# Varying a nanobody against an ArsR family regulator

The surface this nanobody covers is a patch of helices and adjoining loops, where leucines and alanines lie among charged and polar side chains. It belongs to an ArsR family DNA-binding transcriptional regulator from Actinomycetes. Every structure and binding outcome described here is computed rather than measured.

Target sequence: MTQHTATRDTAPGAPGPEASGAARCPADGTVPGQDGQDGQEVAELSPAVHAFLKALASPARQRVMLLFARGAELTVGQVAEATGLAQPRASEQLAELRRGGILTSRKDGKTVLHRADKRASAAALAELQAYLQHCC

Starting nanobody: EVQLLESGGGEVQPGGSLRLSCAASGFTSDYLFESWYRQAPGKQREWVSVILRNGIAMYAESVKGRFTISRDNAKNTLYLQMSSLRAEDTAVYYCAKADASRSGSAPSYWGQGTLVTVKP

Folding the sequences together gives this model.
């Protein structure tokens, strides 16, 4: 079976602006709105995206994140056992992942369960993507 | 009532190989991950390896490239293949199975241990 999405036939022979896409962010040097009146504030990444990036930037936390695949919910003790971390250190890694919006927690009786926060992660990723498209 | 029984320990020469097994008896309806730990004489118990339900494995730095964790689901048995053994690998090896029932600060069932001795 051939998937012949004949696709509105994107115009062939257009080399495309692919060569220019990467240069848009730094190459022009022009701040949108610079010309006149509505100066656009240079956007910095939001605190949420900053925390998200900080949380991801650790190989140790990346390994902890693997434990939460497929909707797993884990206590600090279970994370410590799975990773060989001392429990205080596991708690610190989980706190950073919560601050970054990668994990969320809920109480179940006396127990705190951590799980992936897909909505917060998706929101941070979308904001980061928008930032990069604006700048780069 | 889950019980874990390790086996396969023994004496081995440096550079040798052993395969440890951890047979589960009784039933847990669900588990989160399975692990190997070891405890050398006079030292605290040390994490060695974990395998997740999706097959992802992680290892302590001291054993990477020499040890392989695996699981046979049909036999409900966890394995640790050890190669290039060194004197510092001498320890009692324990398996652990984290129960999805989420007991307090002690979330896993533990085996009784199997002794591995690497002779100088």
């Amino acid at each position: 079976m051939t998937q012949h999405t004949a696709t509105r036939d994107t115009a062939p022979g257009a080399p495309g602006p692919e060569a220019s896409g990467a240069a848009r962010c730094p190459a022009d040097g022009t701040v949108p709105g610079q010309d006149g009146q509505d100066g656009q504030e240079v956007a910095e990444l939001s605190p949420a995206v900053h925390a998200f990036l900080k949380a991801l930037a650790s190989p140790a936390r990346q390994r902890v994140m693997l434990l939460f695949a497929r909707g797993a919910e884990l206590t600090v003790g279970q994370v410590a056992e799975a990773t060989g971390l001392a429990q205080p250190r596991a708690s610190e890694q989980l706190a950073e992942l919560r601050r970054g919006g990668i994990l969320t927690s809920r109480k179940d009786g006396k127990t705190v369960l951590h799980r992936a926060d897909k909505r917060a992660s998706a929101a941070a990723l979308a904001e980061l993507q928008a930032y990069l498209q604006h700048c780069c | 009532e889950v019980q874990l029984l390790e086996s396969g320990g023994g004496e081995v020469q440096p550079g040798g190989s052993l395969r440890l097994s951890c047979a589960a008896s009784g039933f847990t309806s669900d588990y989160l991950f399975e692990s190997w730990y070891r405890q050398a004489p006079g030292k605290q118990r040390e994490w060695v390896s974990v395998i997740l339900r999706n097959g992802i494995a992680m290892y302590a730095e001291s054993v990477k490239g020499r040890f392989t964790i695996s699981r046979d689901n049909a036999k409900n048995t966890l394995y640790l293949q050890m190669s290039s053994l060194r004197a510092e690998d001498t320890a009692v090896y324990y398996c652990a199975k984290a129960d999805a029932s989420r007991s307090g600060s002690a979330p896993s069932y533990w085996g009784q241990g199997t002794l591995v001795t690497v002779k100088p």

Residues are numbered sequentially along each chain, not by an antibody scheme. Initially, the binder's CDR1 rests against target Leu74, Gln78, Glu81 and Ala82, while CDR2 reaches target Arg63, Leu66, Leu67 and Ala82. CDR3 and the framework add hydrogen bonds around target Glu81 and Ala82.

Each candidate is made from, and compared with, the working design, meaning the best sequence so far. All mutations are in the binder.

## F33K

Phe33 in CDR1 lies against target Gln78, Glu81 and Ala82. The interface after F33K is plausibly less stable, so phenylalanine stays. The candidate cannot be placed reliably on the target. Lysine might pair with target Glu81, but probably cannot replace the ring's broad packing surface.

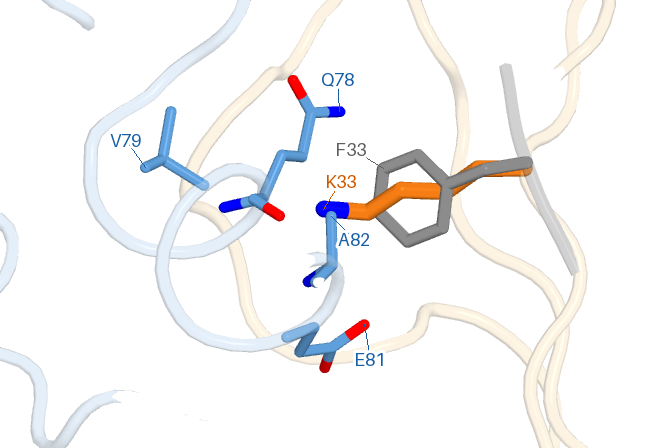
F33K laid onto the earlier pose, with the old side chain gray, the new one orange, and target Gln78, Val79, Glu81 and Ala82 blue. These views use one predicted model apiece and draw its polar contacts as dashes; only those that persist from model to model count as bonds in the text.

## A100Q

Ala100 in CDR3 has no persistent contact with the target. If the binder takes on A100Q, its engagement will likely be enhanced, and this becomes the working design. Gln100 finds no lasting partner either. The pose shifts and binder Leu32 loses its packing against target Gln78, but these contacts do not explain the gain.

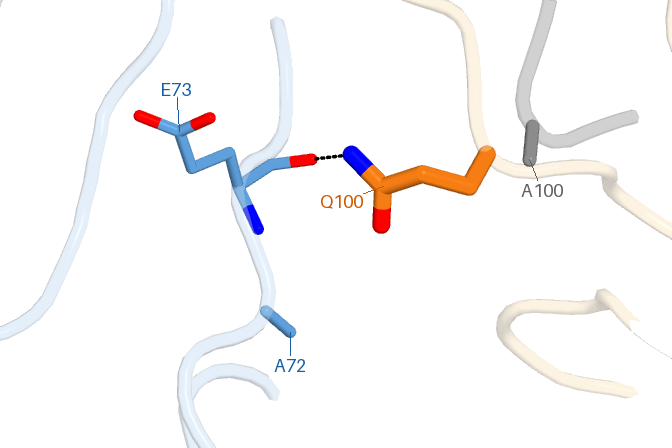
A100Q with target Ala72 and Glu73.

## L32I

Leu32 in CDR1 now only grazes target Glu73, Leu74 and Gln78. In the modelled complex, the L32I candidate binds far less favorably than the working design and is set aside. No dependable pose emerges. Isoleucine branches closer to the backbone than leucine does, which may fit this site poorly.

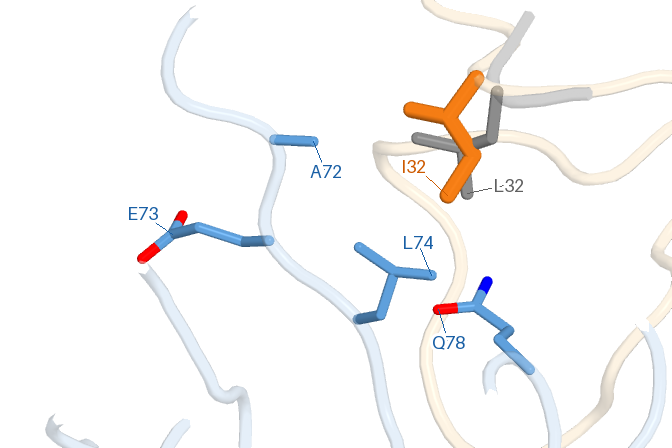
L32I with target Ala72, Glu73, Leu74 and Gln78.

## N54T

Asn54 in CDR2 brushes target Ala69 and Arg70. With N54T, binding is expected to increase greatly, and the mutation joins A100Q in the working design.

Thr54 packs against target Arg70. Its binder neighbor Arg53 gains hydrogen bonds to that same arginine, involving the backbone of each residue, and binder Leu32 gains contact with target Ala72. Threonine's branched side chain may steady CDR2 in a shape that suits the target loop.

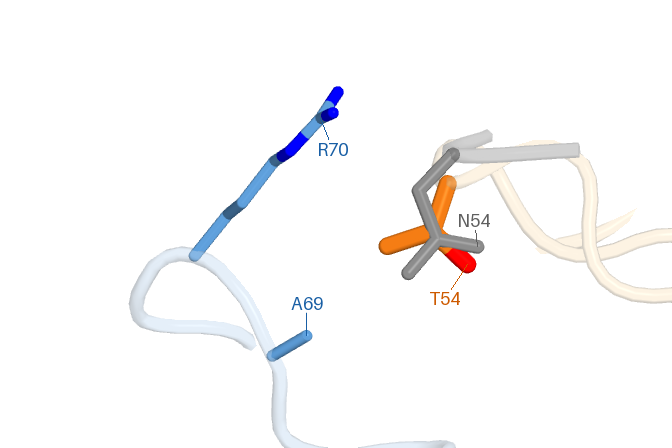
N54T with target Ala69 and Arg70.

## L32I with Thr54 in place

Binder Leu32 now sits against target Ala72 and Leu74, giving this mutation a different setting. If you make L32I here, predicted binding goes down sharply, so leucine stays. Ile32 keeps target Leu74 but loses Ala72. Since the two side chains are equal in size, shape is the likely cause.

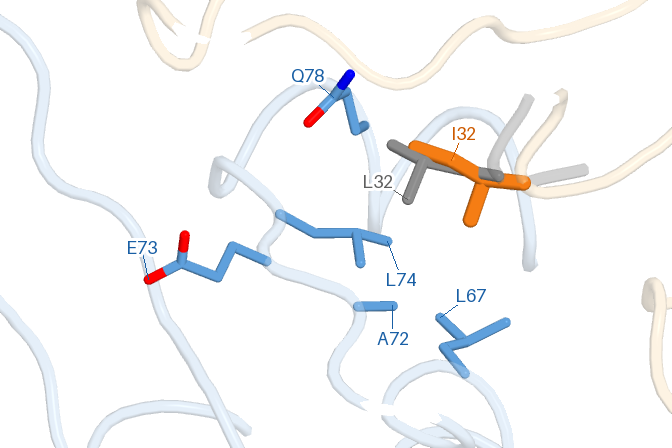
L32I with target Leu67, Ala72, Glu73, Leu74 and Gln78.

## L32V

L32V shortens the binder side chain that spans target Ala72 and Leu74. The computed outcome is a large loss of binding, and the candidate is dropped. Val32 reaches only target Leu74. Like isoleucine, valine branches beside the backbone and seems unable to put its bulk where leucine does.

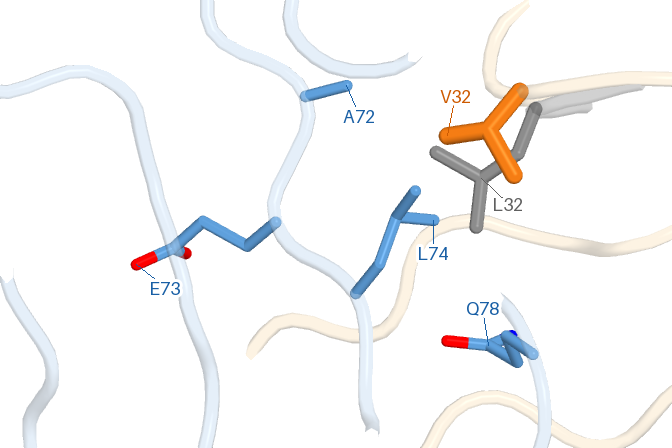
L32V with target Ala72, Glu73, Leu74 and Gln78.

## R102L

Arg102 in CDR3 has no regular partner on the target. The interface after R102L is plausibly as stable as before, and the working design keeps arginine.

Leu102 skims target Asp108. Elsewhere, binder Trp47 picks up packing against target Ala82, and binder Gln100 hydrogen-bonds to the backbone of target Glu73. Added contacts do not always bring a better prediction.

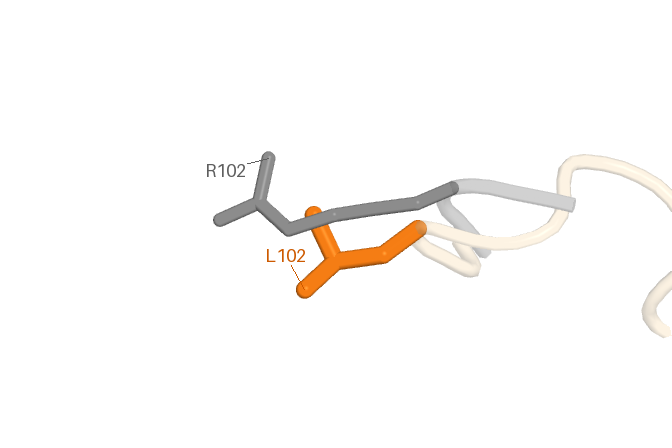
R102L, with no target residue near enough to be drawn.

## L52F

Leu52 in CDR2 nestles against target Leu66 and Leu67. If the binder takes on L52F, its engagement will likely be severely impaired, so the mutation is not kept. The candidate's pose is uncertain, but a rigid aromatic ring may be too bulky for the space beside these leucines.

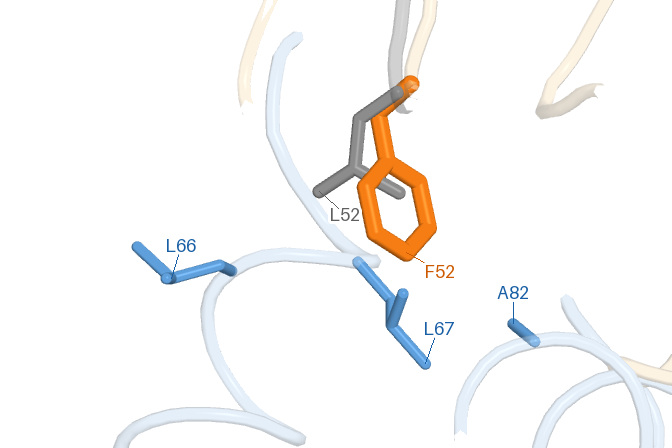
L52F laid onto the earlier pose, with target Leu66, Leu67 and Ala82.

## L52N

L52N puts a polar amide where binder Leu52 meets target Leu66 and Leu67. In the modelled complex, this candidate binds less favorably than the working design and is left behind. Asn52 hydrogen-bonds to the backbone of target Leu66, which apparently does not repay the lost hydrophobic packing.

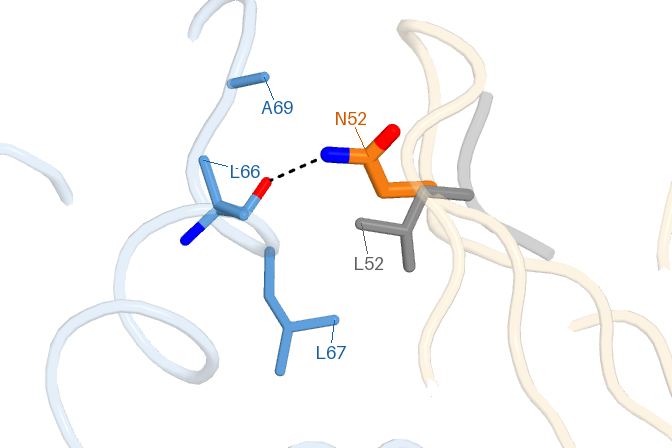
L52N with target Leu66, Leu67 and Ala69.

## F33V

The ring of binder Phe33 covers target Gln78, Glu81 and Ala82. With F33V, binding is expected to decrease steeply, and the working design is unchanged. No trustworthy pose is available. Valine is hydrophobic too, but probably too short to cover this stretch of helix.

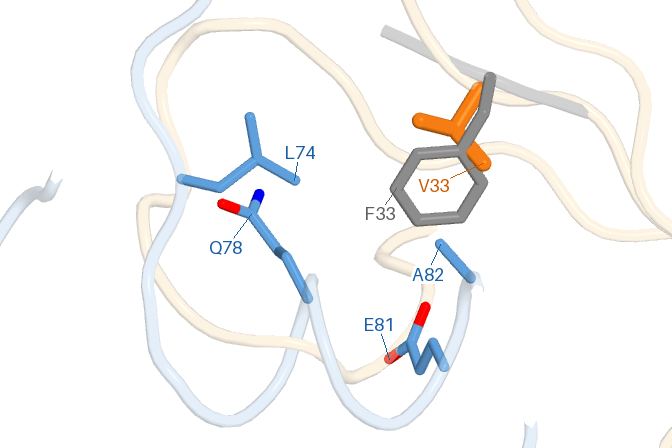
F33V laid onto the earlier pose, with target Leu74, Gln78, Glu81 and Ala82.

## R102Y

Binder Arg102 makes no sustained contact with the target. If you make R102Y, predicted binding goes down markedly, so arginine remains.

Tyr102 also lacks a steady partner, and the hydrogen bonds between binder Arg53 and target Arg70 disappear. Leucine was tolerated here, so losing the charge is an unlikely explanation. The ring may instead disturb the interface indirectly.

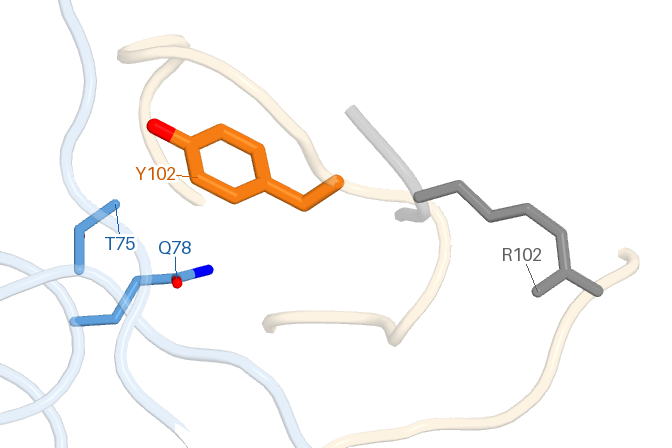
R102Y, with the old binder laid onto the new pose, beside target Thr75 and Gln78.

## S105G

Ser105 in CDR3 makes glancing contact with target Thr111. The predicted outcome of S105G is a gain in binding, and it is carried forward with A100Q + N54T.

Gly105 lightly touches target Thr75, Gln78 and Leu113, while binder Trp47 gains packing against target Ala82. Having no side chain and greater backbone freedom, glycine may let CDR3 settle more comfortably against the target.

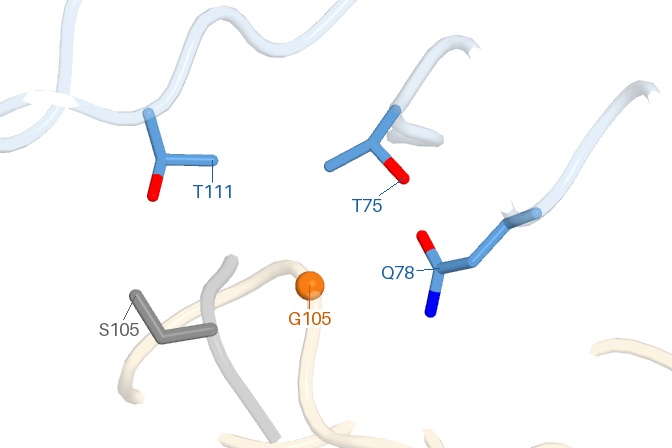
S105G with target Thr75, Gln78 and Thr111.

## L52V

Binder Leu52 still contacts target Leu66 and Leu67. The interface after L52V is plausibly as stable as before, so leucine is retained. Val52 touches only target Leu67, suggesting that a smaller side chain can suffice here if it remains nonpolar.

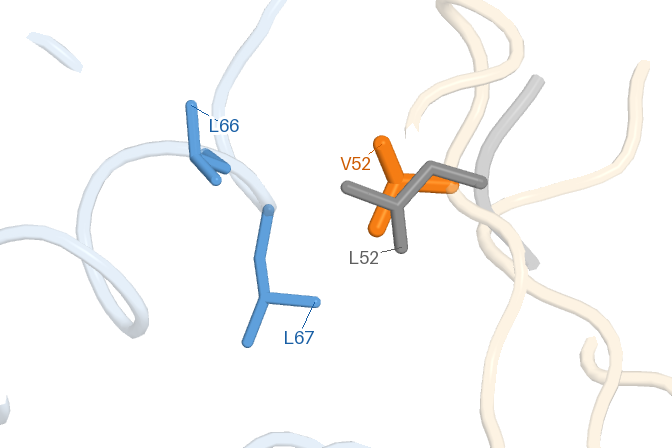
L52V with target Leu66 and Leu67.

## L32P

Binder Leu32 continues to bridge target Ala72 and Leu74. If the binder takes on L32P, its engagement will likely be greatly impaired, and the candidate is discarded.

Pro32 holds only target Leu74, and a new hydrogen bond from binder Gln100 to the backbone of target Glu73 does not appear to compensate. Proline has less reach and may also distort CDR1.

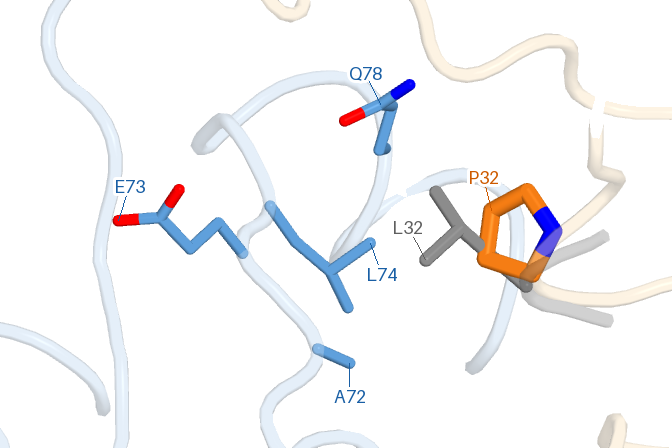
L32P with target Ala72, Glu73, Leu74 and Gln78.

## L32N

L32N swaps the binder leucine beside target Ala72 and Leu74 for a similarly branched polar residue. In the computed complex, this candidate binds far less favorably than the working design and is not adopted. Its placement is unresolved, but the result suggests that the site needs hydrophobic character as well as shape.

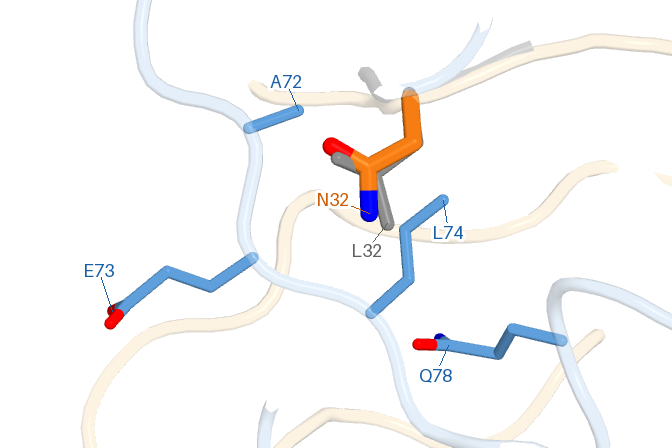
L32N with target Ala72, Glu73, Leu74 and Gln78.

## F33L

Binder Phe33 now contacts target Leu74 as well as Gln78, Glu81 and Ala82. With F33L, binding is expected to fall far below that of the working design, so phenylalanine stays. There is no reliable pose to inspect, though even a sizeable aliphatic side chain seems a poor substitute for the flat ring.

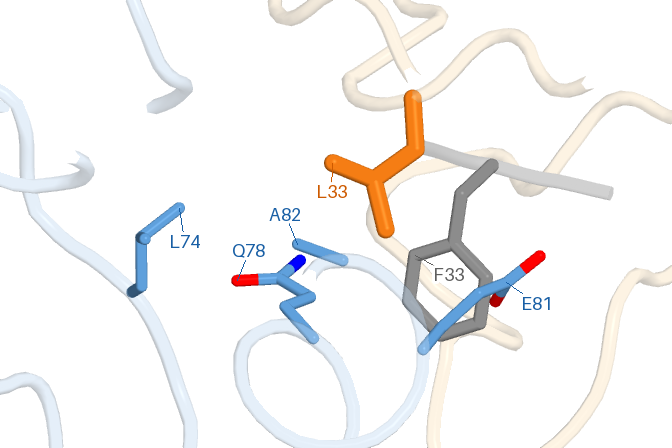
F33L with target Leu74, Gln78, Glu81 and Ala82.

## M58W

Met58 in CDR2 lies along target Arg63 and Leu66. If you make M58W, predicted binding drops steeply, and methionine is kept.

Trp58 retains those contacts and adds target Leu67, while binder Tyr37 gains packing against target Glu81. However, binder Phe33 loses target Leu74, and binder Trp47 no longer packs against target Ala82. The large indole may improve its own contacts at the expense of the overall fit.

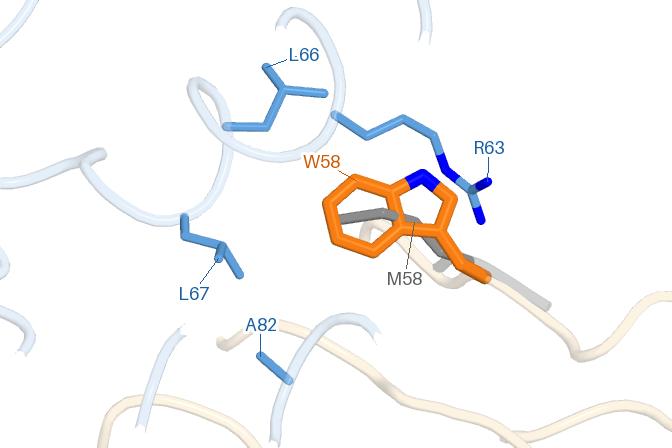
M58W with target Arg63, Leu66, Leu67 and Ala82.

## A100Q + N54T + S105G

The best design of the series carries A100Q + N54T + S105G. It is predicted to bind far more favorably than the start, and its interface is modelled with confidence.

Final nanobody: EVQLLESGGGEVQPGGSLRLSCAASGFTSDYLFESWYRQAPGKQREWVSVILRTGIAMYAESVKGRFTISRDNAKNTLYLQMSSLRAEDTAVYYCAKADQSRSGGAPSYWGQGTLVTVKP

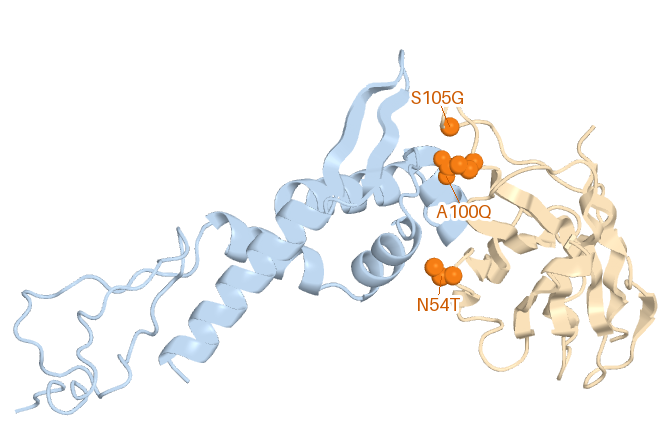
The final complex, with the target pale blue, the binder pale orange and the side chains that differ from the start as orange spheres.

## What this target wants from a binder

The predictions favor closely fitted hydrophobic packing from CDR1 and CDR2. Binder Leu32 meets target Ala72 and Leu74, while binder Phe33 covers target Leu74, Gln78, Glu81 and Ala82. Every replacement tried at either position is disfavored. Against the target helix bearing Arg63, Leu66 and Leu67, the predictions prefer leucine or valine at binder position 52 and methionine over tryptophan at 58.

Several supporting binder residues were never varied, so their preferences are unknown. Val50 rests on target Ala82, Ile56 on target Leu66, and Trp110 on target Glu81. Trp47 covers target Ala82 through Gly84 and hydrogen-bonds to the backbone of Ala82. Tyr37 and Ser108 hydrogen-bond to target Glu81, and the backbone of Ala106 to target Gln78.

Around this core, the predictions favor threonine at binder position 54 beside target Arg70, glycine at 105 and, for reasons the contacts leave unclear, glutamine at 100. They argue against polar replacements at 32, 33 and 52, shorter or differently branched side chains at 32, removing the ring at 33, and introducing the aromatic residues tried at 52, 58 and 102.